# Side-chain preferences at a minibinder interface with CheW

The surface of the target that the binder covers is largely nonpolar, formed mainly by proline-rich loops and neighbouring strands, with acidic residues among them. The target is the chemotaxis protein CheW from Micrococcales, and the binder is a helical protein of 70 residues. All structures and changes in binding described here are computed, and none is measured.

Target sequence: MTELVTFTVAGARCAVDVTRVREVVRATRRTPVPLAPPDVDGLMNLRGQVLMCLDPRTRLGLDARFVEGDRMAIVVDARGETLGLLVDEVGEVVDLDPGELRPAPTTLDPTLRANIAGAHPLPDGLLLVLDLDAVTAPCPTALEKEHLS

Starting binder: SEREEQIKNILDYLEEYLKGKSKDAEDFVKRAREGKVTKEDVYDFLERHHRYFEGSYRAWLQIGKLLLLL

Predicted starting complex, target first:
Amino acid sequence: MTELVTFTVAGARCAVDVTRVREVVRATRRTPVPLAPPDVDGLMNLRGQVLMCLDPRTRLGLDARFVEGDRMAIVVDARGETLGLLVDEVGEVVDLDPGELRPAPTTLDPTLRANIAGAHPLPDGLLLVLDLDAVTAPCPTALEKEHLS
Amino acid sequence: SEREEQIKNILDYLEEYLKGKSKDAEDFVKRAREGKVTKEDVYDFLERHHRYFEGSYRAWLQIGKLLLLL
Repeated sequence: MTELVTFTVAGARCAVDVTRVREVVRATRRTPVPLAPPDVDGLMNLRGQVLMCLDPRTRLGLDARFVEGDRMAIVVDARGETLGLLVDEVGEVVDLDPGELRPAPTTLDPTLRANIAGAHPLPDGLLLVLDLDAVTAPCPTALEKEHLS
Repeated sequence: SEREEQIKNILDYLEEYLKGKSKDAEDFVKRAREGKVTKEDVYDFLERHHRYFEGSYRAWLQIGKLLLLL
């Protein structure tokens, strides 16, 4: 059994592994970063720690139109960073058997499907378990190996 | 001070990240270390070179933190 945090993004019912989640907070004021990619919403100060907040709507191929109102931030560990993932509403934590996850339906939009680790039926729809590392991957540049450490 | 130490750590990262990308980028970091860079200067740098930062949320975070601290 795997515990998942459930939430919504632009009407899609999503989930991530609870072990990747540090906390869930109300998304407070964010400071924009000029000229950053569209998936970067801005910087949020959480108790003195400055976090990058991402809006997953673009990466998921969902409607990214600006909508006023409070959103929630799911603070996650992904790709060696602590990031805020902006979501519409946070749902319950659920227990799922990993062996009962199905492949994402082939009828889903390909952009959304590319970011799904698996799907689970619900009485009124589908729970999409996100591939958090895919969802949070930076948009690649045209110039590979620009930065070598 | 804590602010000065934070700026130093950001610039240590940015110096390595921007190393070899252009003379303009290397000069920007040098001027920033000398305390000669304003928020407007960071914006102007990003208008010229934001493509250097695509592909790294960590780099975007550091330049964004610099803007907050200036």

Initially, binder helix 3 lies against target Pro34 and Leu35. Helix 4 meets the same loop and extends to target Asp39, Val50, Glu81 and Pro138. Each step mutates the incumbent, the best binder so far.

## 1. Binder positions 47 and 58

Glu47Lys alters a helix 3 residue resting on target Leu35, while Arg58Leu removes a helix 4 salt bridge to target Glu81. The resulting binder is predicted to match the incumbent, which stays. Lys47 still meets Leu35, and Leu58 packs against Glu81 with a backbone hydrogen bond, suggesting that the salt bridge is dispensable.

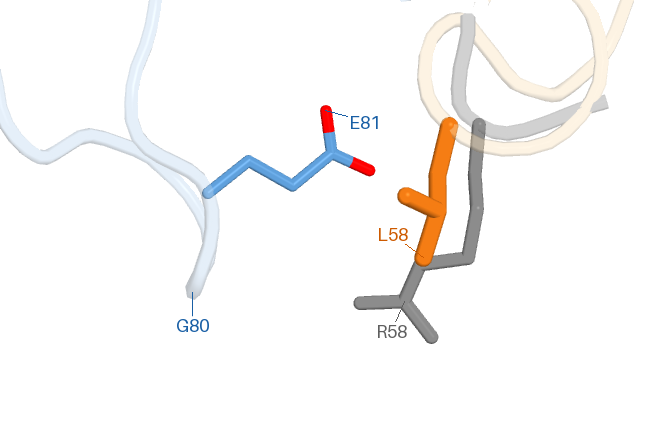
Arg58Leu beside Gly80 and Glu81, with the old side chain in gray, the new one in orange and target residues in blue. The close-ups each come from a single predicted structure, whose polar contacts are dashed; the discussion ignores those that don't recur across predictions.

## 2. Binder positions 54 and 67

Glu54Asp shortens a loop residue that grazes target Cys139 and Thr141, and Leu67His changes a helix 4 contact with target Pro34. Together they push predicted binding upward, and both are carried forward. His67 remains on Pro34, joined by binder Leu46, but Asp54 lies near the like charge of target Glu144, and binder His50 and Leu68 each lose a contact. These mixed changes do not readily explain the gain.

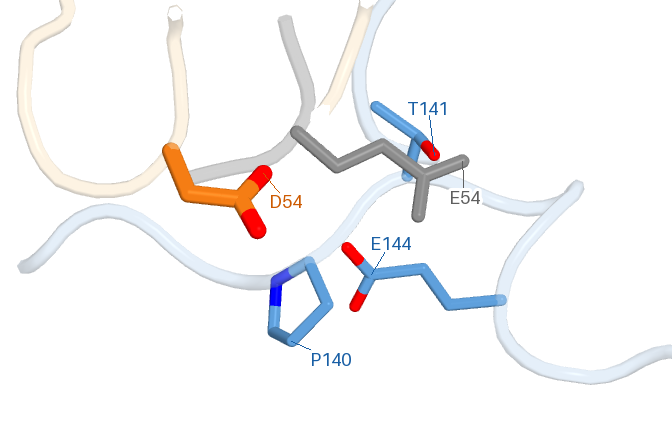
Glu54Asp with target Pro140, Thr141 and Glu144.

## 3. Binder positions 51, 58 and 67

Arg51Asn, Arg58Lys and His67Phe replace, respectively, a helix 3 salt bridge to target Glu144, contacts with Gly80 and Glu81, and packing on Pro34. Per the model, the combination probably impairs recognition, and it is discarded. Phe67 retains Pro34, but Asn51 only brushes Thr141, and Lys58 meets Glu81 without a salt bridge. Losing both ion pairs may matter, although the first step tolerates losing the one at 58.

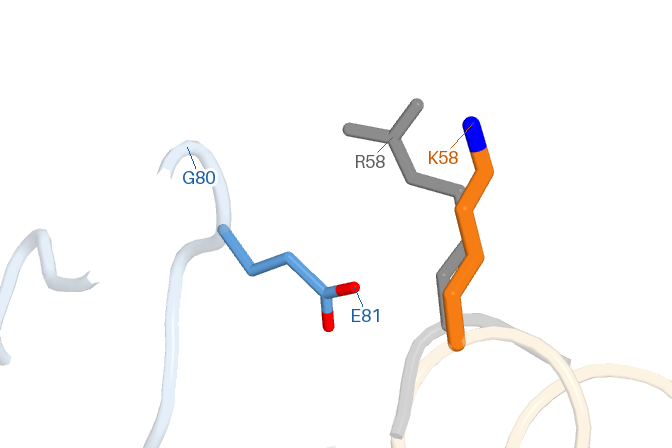
Arg58Lys with target Gly80 and Glu81.

## 4. Binder positions 60 and 68

Trp60Arg and Leu68Lys put positive charges on helix 4. The tryptophan covers target Val33, Leu35, Ala36, Pro37 and Thr141, and the leucine touches Thr31. This variant falls far below the incumbent in predicted binding and is rejected. No reliable bound arrangement emerges, plausibly because a charged side chain substitutes poorly for a broad ring on a nonpolar loop.

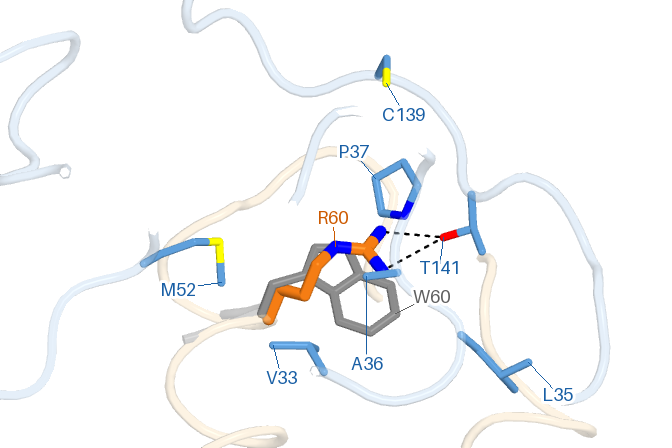
Trp60Arg with target Val33, Leu35, Ala36, Pro37 and nearby residues.

## 5. Binder positions 50 and 64

His50Asn changes a helix 3 residue that hydrogen-bonds to target Thr141 and touches Leu143. Gly64Glu adds a side chain where helix 4 skims target Val33 and Leu43. The pair drives computed binding sharply downward and is dropped. The model cannot place this binder with confidence. A carboxylate may be hard to accommodate so near nonpolar residues, though the loss of histidine could also contribute.

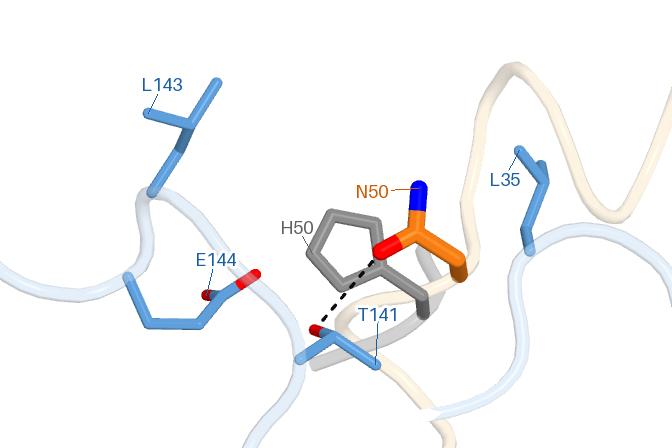
His50Asn with target Leu35, Thr141, Leu143 and Glu144.

## 6. Binder positions 47 and 68

Glu47Met removes a charge beside target Leu35, and Leu68Ala trims the side chain on target Thr31. According to the model, recognition probably remains intact, and the incumbent stands. Met47 keeps the Leu35 contact, whereas Ala68 scarcely reaches Thr31. Neither site appears to require its original side chain.

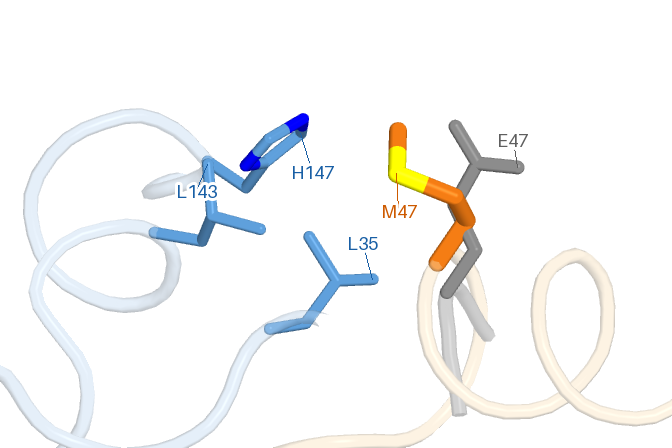
Glu47Met with target Leu35, Leu143 and His147.

## 7. Binder positions 47 and 60

Glu47Tyr introduces a ring beside target Leu35, while Trp60Met removes the one spanning Val33 and Leu35 to Pro37. The modelled binder greatly underperforms the incumbent and is set aside. Tyr47 preserves its contact, but Met60 reaches only Val33 and Met52. Reduced coverage of the loop is the likelier cause, implying that hydrophobicity alone is insufficient at 60.

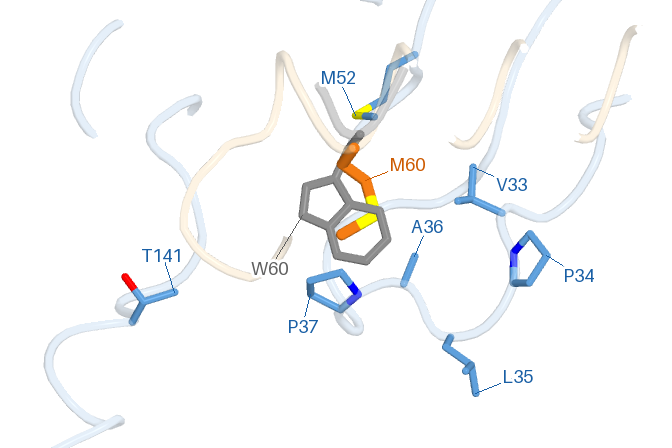
Trp60Met with the target loop from Val33 to Pro37, Met52 and Thr141.

## 8. Binder positions 43 and 65

Tyr43Arg replaces a helix 3 ring lying on target Pro34 and Leu35, and Lys65Ile alters a helix 4 contact with target Val50. Predicted binding is essentially unmoved, so neither is retained. Arg43 makes only glancing contact, while Ile65 still packs on Val50. The tyrosine seems to contribute little, unless the isoleucine compensates for it.

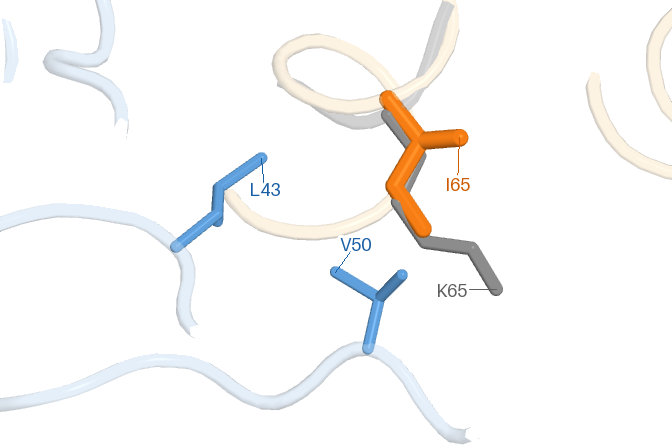
Lys65Ile with target Leu43 and Val50.

## 9. Binder positions 46 and 58

Leu46Phe enlarges a helix 3 residue set against target Pro34 and Leu35, and Arg58Ser shortens the one contacting Gly80 and Glu81. The model indicates that recognition is probably severely impaired, and the incumbent remains. There is no dependable docked structure to interpret. Since arginine is replaceable in the first step, crowding by Phe46 is a reasonable but unproven explanation.

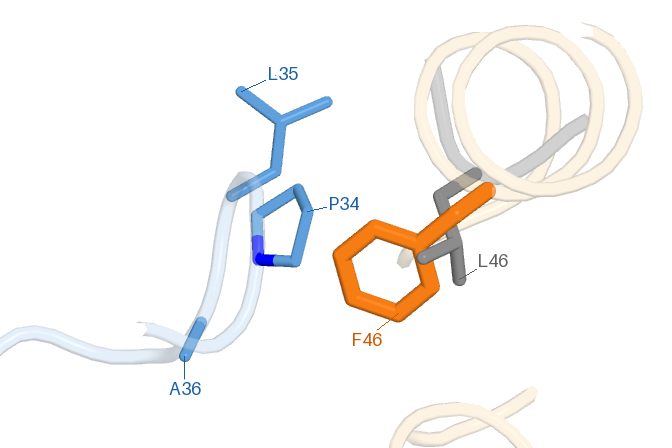
Leu46Phe with target Pro34, Leu35 and Ala36.

## 10. Binder positions 54, 57 and 61

This step combines Asp54Tyr, near target Glu144, with Tyr57Gln and Leu61Trp on helix 4. Tyr57 hydrogen-bonds to target Asp39 and lies among Val40, Met52, Leu54 and Thr136 to Pro138, while Leu61 touches Leu51 and Met52. The variant is predicted to bind far less well than the incumbent and is abandoned.

Tyr54 reaches target Pro37 and Glu146, and Trp61 hydrogen-bonds to the Val50 backbone. Gln57 bonds to the Ala137 backbone but loses Asp39, Val40, Met52 and Thr136. The new hydrogen bonds may be a poor exchange for an aromatic ring in this pocket.

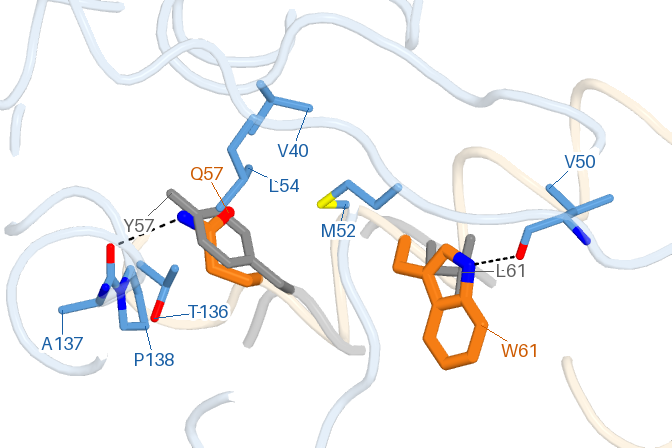
Tyr57Gln and Leu61Trp with target Val40, Val50, Met52, Leu54 and Thr136 to Pro138.

## 11. Binder positions 47 and 61

Glu47Lys again reverses the charge beside target Leu35, now with Leu61Lys at the contact with target Leu51 and Met52. The pair raises predicted binding and enters the incumbent. Lys47 stays on Leu35, and Lys61 forms a salt bridge with target Glu81. That bridge is a plausible source of the gain, although both mutations make the binder more positive, which may suit an acidic target.

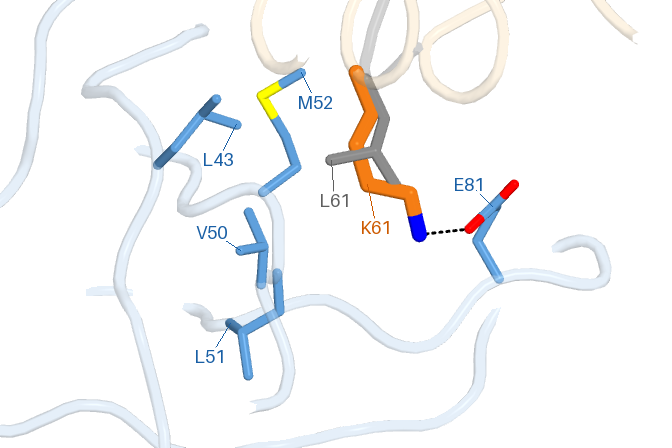
Leu61Lys with target Leu43, Val50, Leu51, Met52 and Glu81.

## 12. Binder positions 13 and 50

Tyr13Phe affects a helix 1 residue with no persistent target contact, and His50Gln one that now only grazes target Leu35. In the model, recognition is probably unaffected, and neither mutation is kept. Both replacements remain as peripheral as their predecessors, consistent with minor roles in this incumbent.

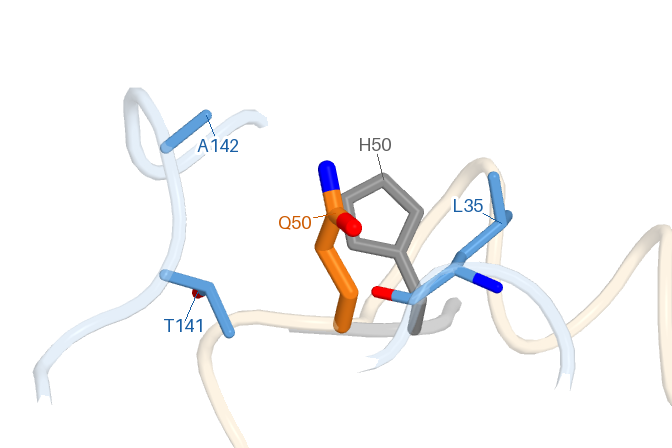
His50Gln with target Leu35, Thr141 and Ala142.

## 13. Binder positions 57, 58 and 65

Tyr57Trp enlarges the ring that bonds to target Asp39 and touches Val40, Leu54, Thr136 and Pro138. Arg58Asn shortens the residue contacting Gly80 and Glu81, and Lys65Met removes the charge beside Val50. This binder outperforms the incumbent in predicted binding and replaces it.

Trp57 packs against target Pro37, Asp39, Val40, Leu54, Leu83, Ala137 and Pro138, and hydrogen-bonds to the Thr136 backbone. Asn58 makes a backbone hydrogen bond with Glu81, and Met65 stays on Val50. Both salt bridges to Glu81, from binder positions 58 and 61, disappear. Fuller occupation of the pocket may outweigh them, though no mutation is tested alone.

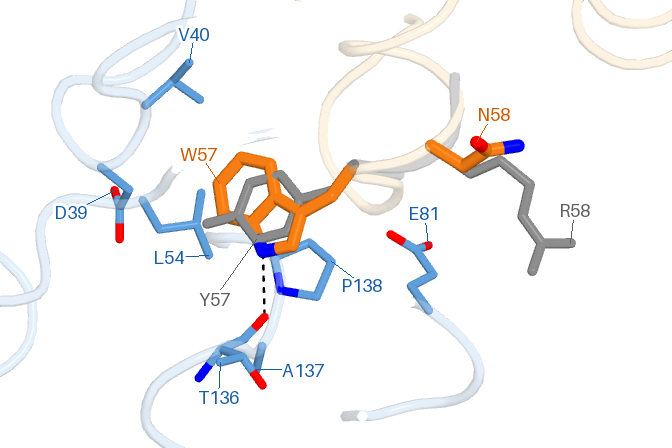
Tyr57Trp and Arg58Asn with target Asp39, Val40, Leu54, Glu81 and Thr136 to Pro138.

## 14. Binder positions 60 and 68

Trp60Phe shrinks the ring over target Val33 and Leu35 to Pro37, while Leu68Phe adds bulk at Thr31. These mutations send computed binding steeply downward and are rejected. Phe68 keeps Thr31, and Phe60 gains Met52 and Thr141 but loses Leu35, as does binder Leu46. The smaller ring may seat the binder differently against the loop.

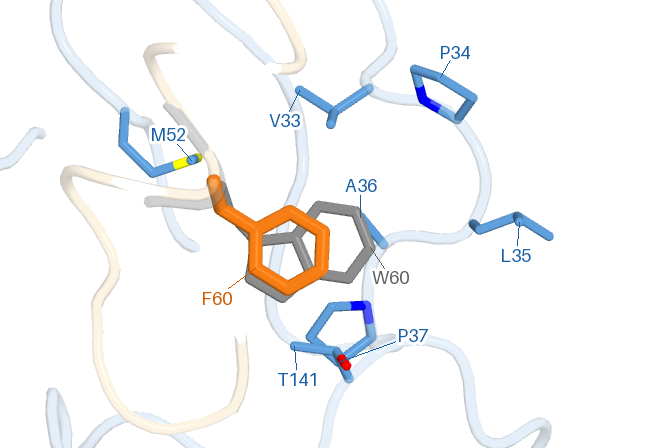
Trp60Phe with the target loop from Val33 to Pro37, Met52 and Thr141.

## 15. Binder positions 46 and 68

Leu46Ile reshapes the side chain on target Pro34 and Leu35, and Leu68Ala again trims the Thr31 contact. Per the model, recognition is probably preserved, leaving the incumbent in place. Ile46 holds only Leu35, and Ala68 is almost clear of Thr31. A similarly sized aliphatic residue apparently suffices at 46.

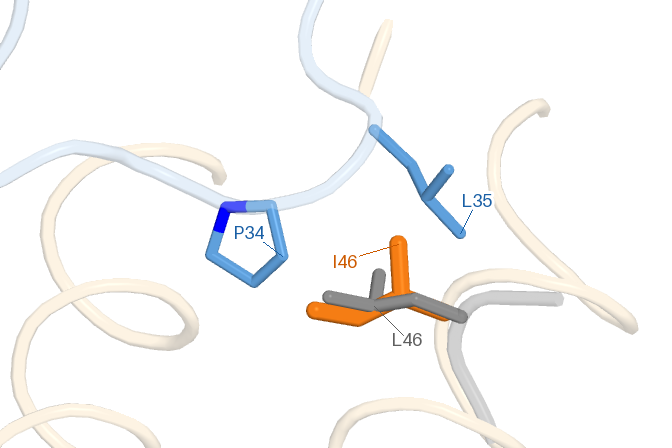
Leu46Ile with target Pro34 and Leu35.

## 16. Binder positions 46 and 68

Leu46Glu places a charge against target Pro34 and Leu35, accompanied by Leu68Phe at Thr31. The variant underperforms the incumbent in predicted binding and is not adopted. Phe68 maintains its contact, but Glu46 makes little with the loop, and binder Trp60 loses Val33. A carboxylate probably suits this nonpolar patch poorly, although Phe68 may share responsibility.

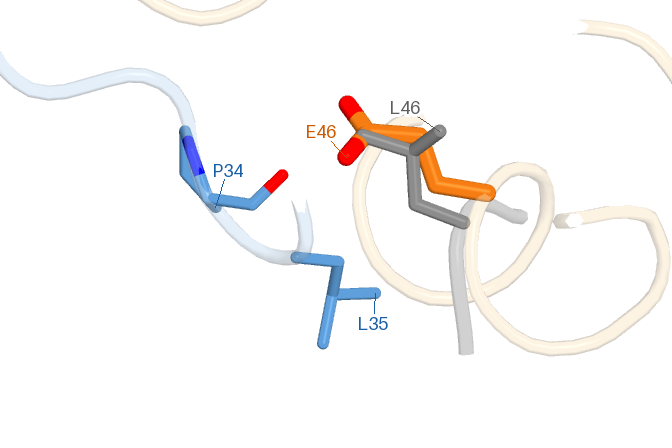
Leu46Glu with target Pro34 and Leu35.

## 17. Binder positions 58 and 60

Asn58Arg restores arginine at the backbone hydrogen bond with target Glu81, and Trp60Phe again reduces the ring over Val33 and Leu35 to Pro37. Together they lower predicted binding greatly, and the incumbent is retained. Arg58 touches Glu81 without a salt bridge. Phe60 trades Leu35 for Met52, and binder Leu46 and Lys47 lose the loop as His50 meets target Thr141 and Leu143. A second large loss with a different partner implicates Phe60.

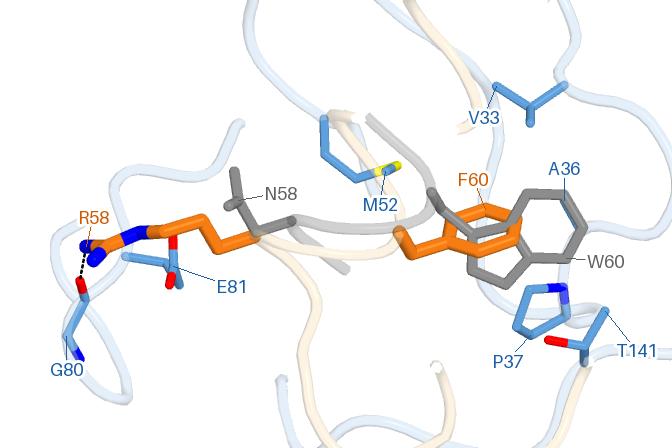
Trp60Phe and Asn58Arg with target Val33, Ala36, Pro37, Met52, Gly80, Glu81 and Thr141.

## The resulting design

The best design is that of step 13, carrying Glu47Lys, Glu54Asp, Tyr57Trp, Arg58Asn, Leu61Lys, Lys65Met and Leu67His. It is predicted to bind far better than the starting binder, with a confidently modelled interface.

Final binder: SEREEQIKNILDYLEEYLKGKSKDAEDFVKRAREGKVTKEDVYDFLKRHHRYFDGSWNAWKQIGMLHLLL

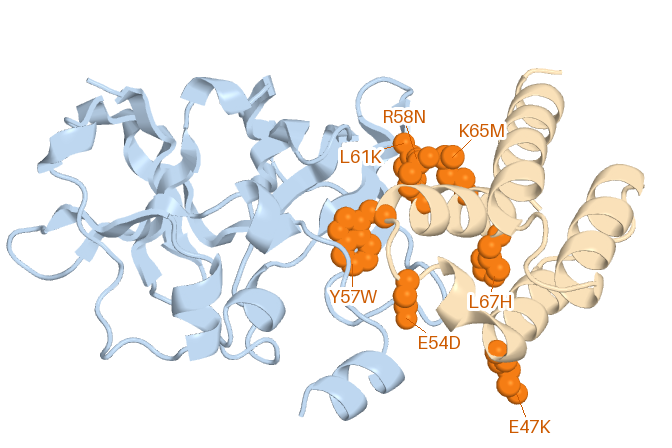
The final complex, with the target in pale blue, the binder in pale orange and side chains that differ from the start as orange spheres.

The predictions favor two tryptophans on binder helix 4. Trp57 fills the pocket around target Val40, Leu54 and Pro138, while Trp60 covers Val33 and Leu35 to Pro37. Every variant lacking Trp60 fares far worse, although each carries a second mutation. Binder position 46 appears to need leucine or isoleucine against target Leu35.

The surrounding binder positions are more permissive. Position 47 accepts glutamate, methionine or lysine, 58 needs no salt bridge, and 68 tolerates alanine. In the final model, Lys61 packs on target Leu43 and Met52, Met65 on Val50, and His67 on Pro34.

With the caveat that mutations are only tested in combination, the predictions argue against replacing Trp60, placing glutamine at 57, phenylalanine or glutamate at 46, or glutamate at 64. Overall, they favor close, largely aromatic coverage of the target's nonpolar surface over the preservation of any one ion pair.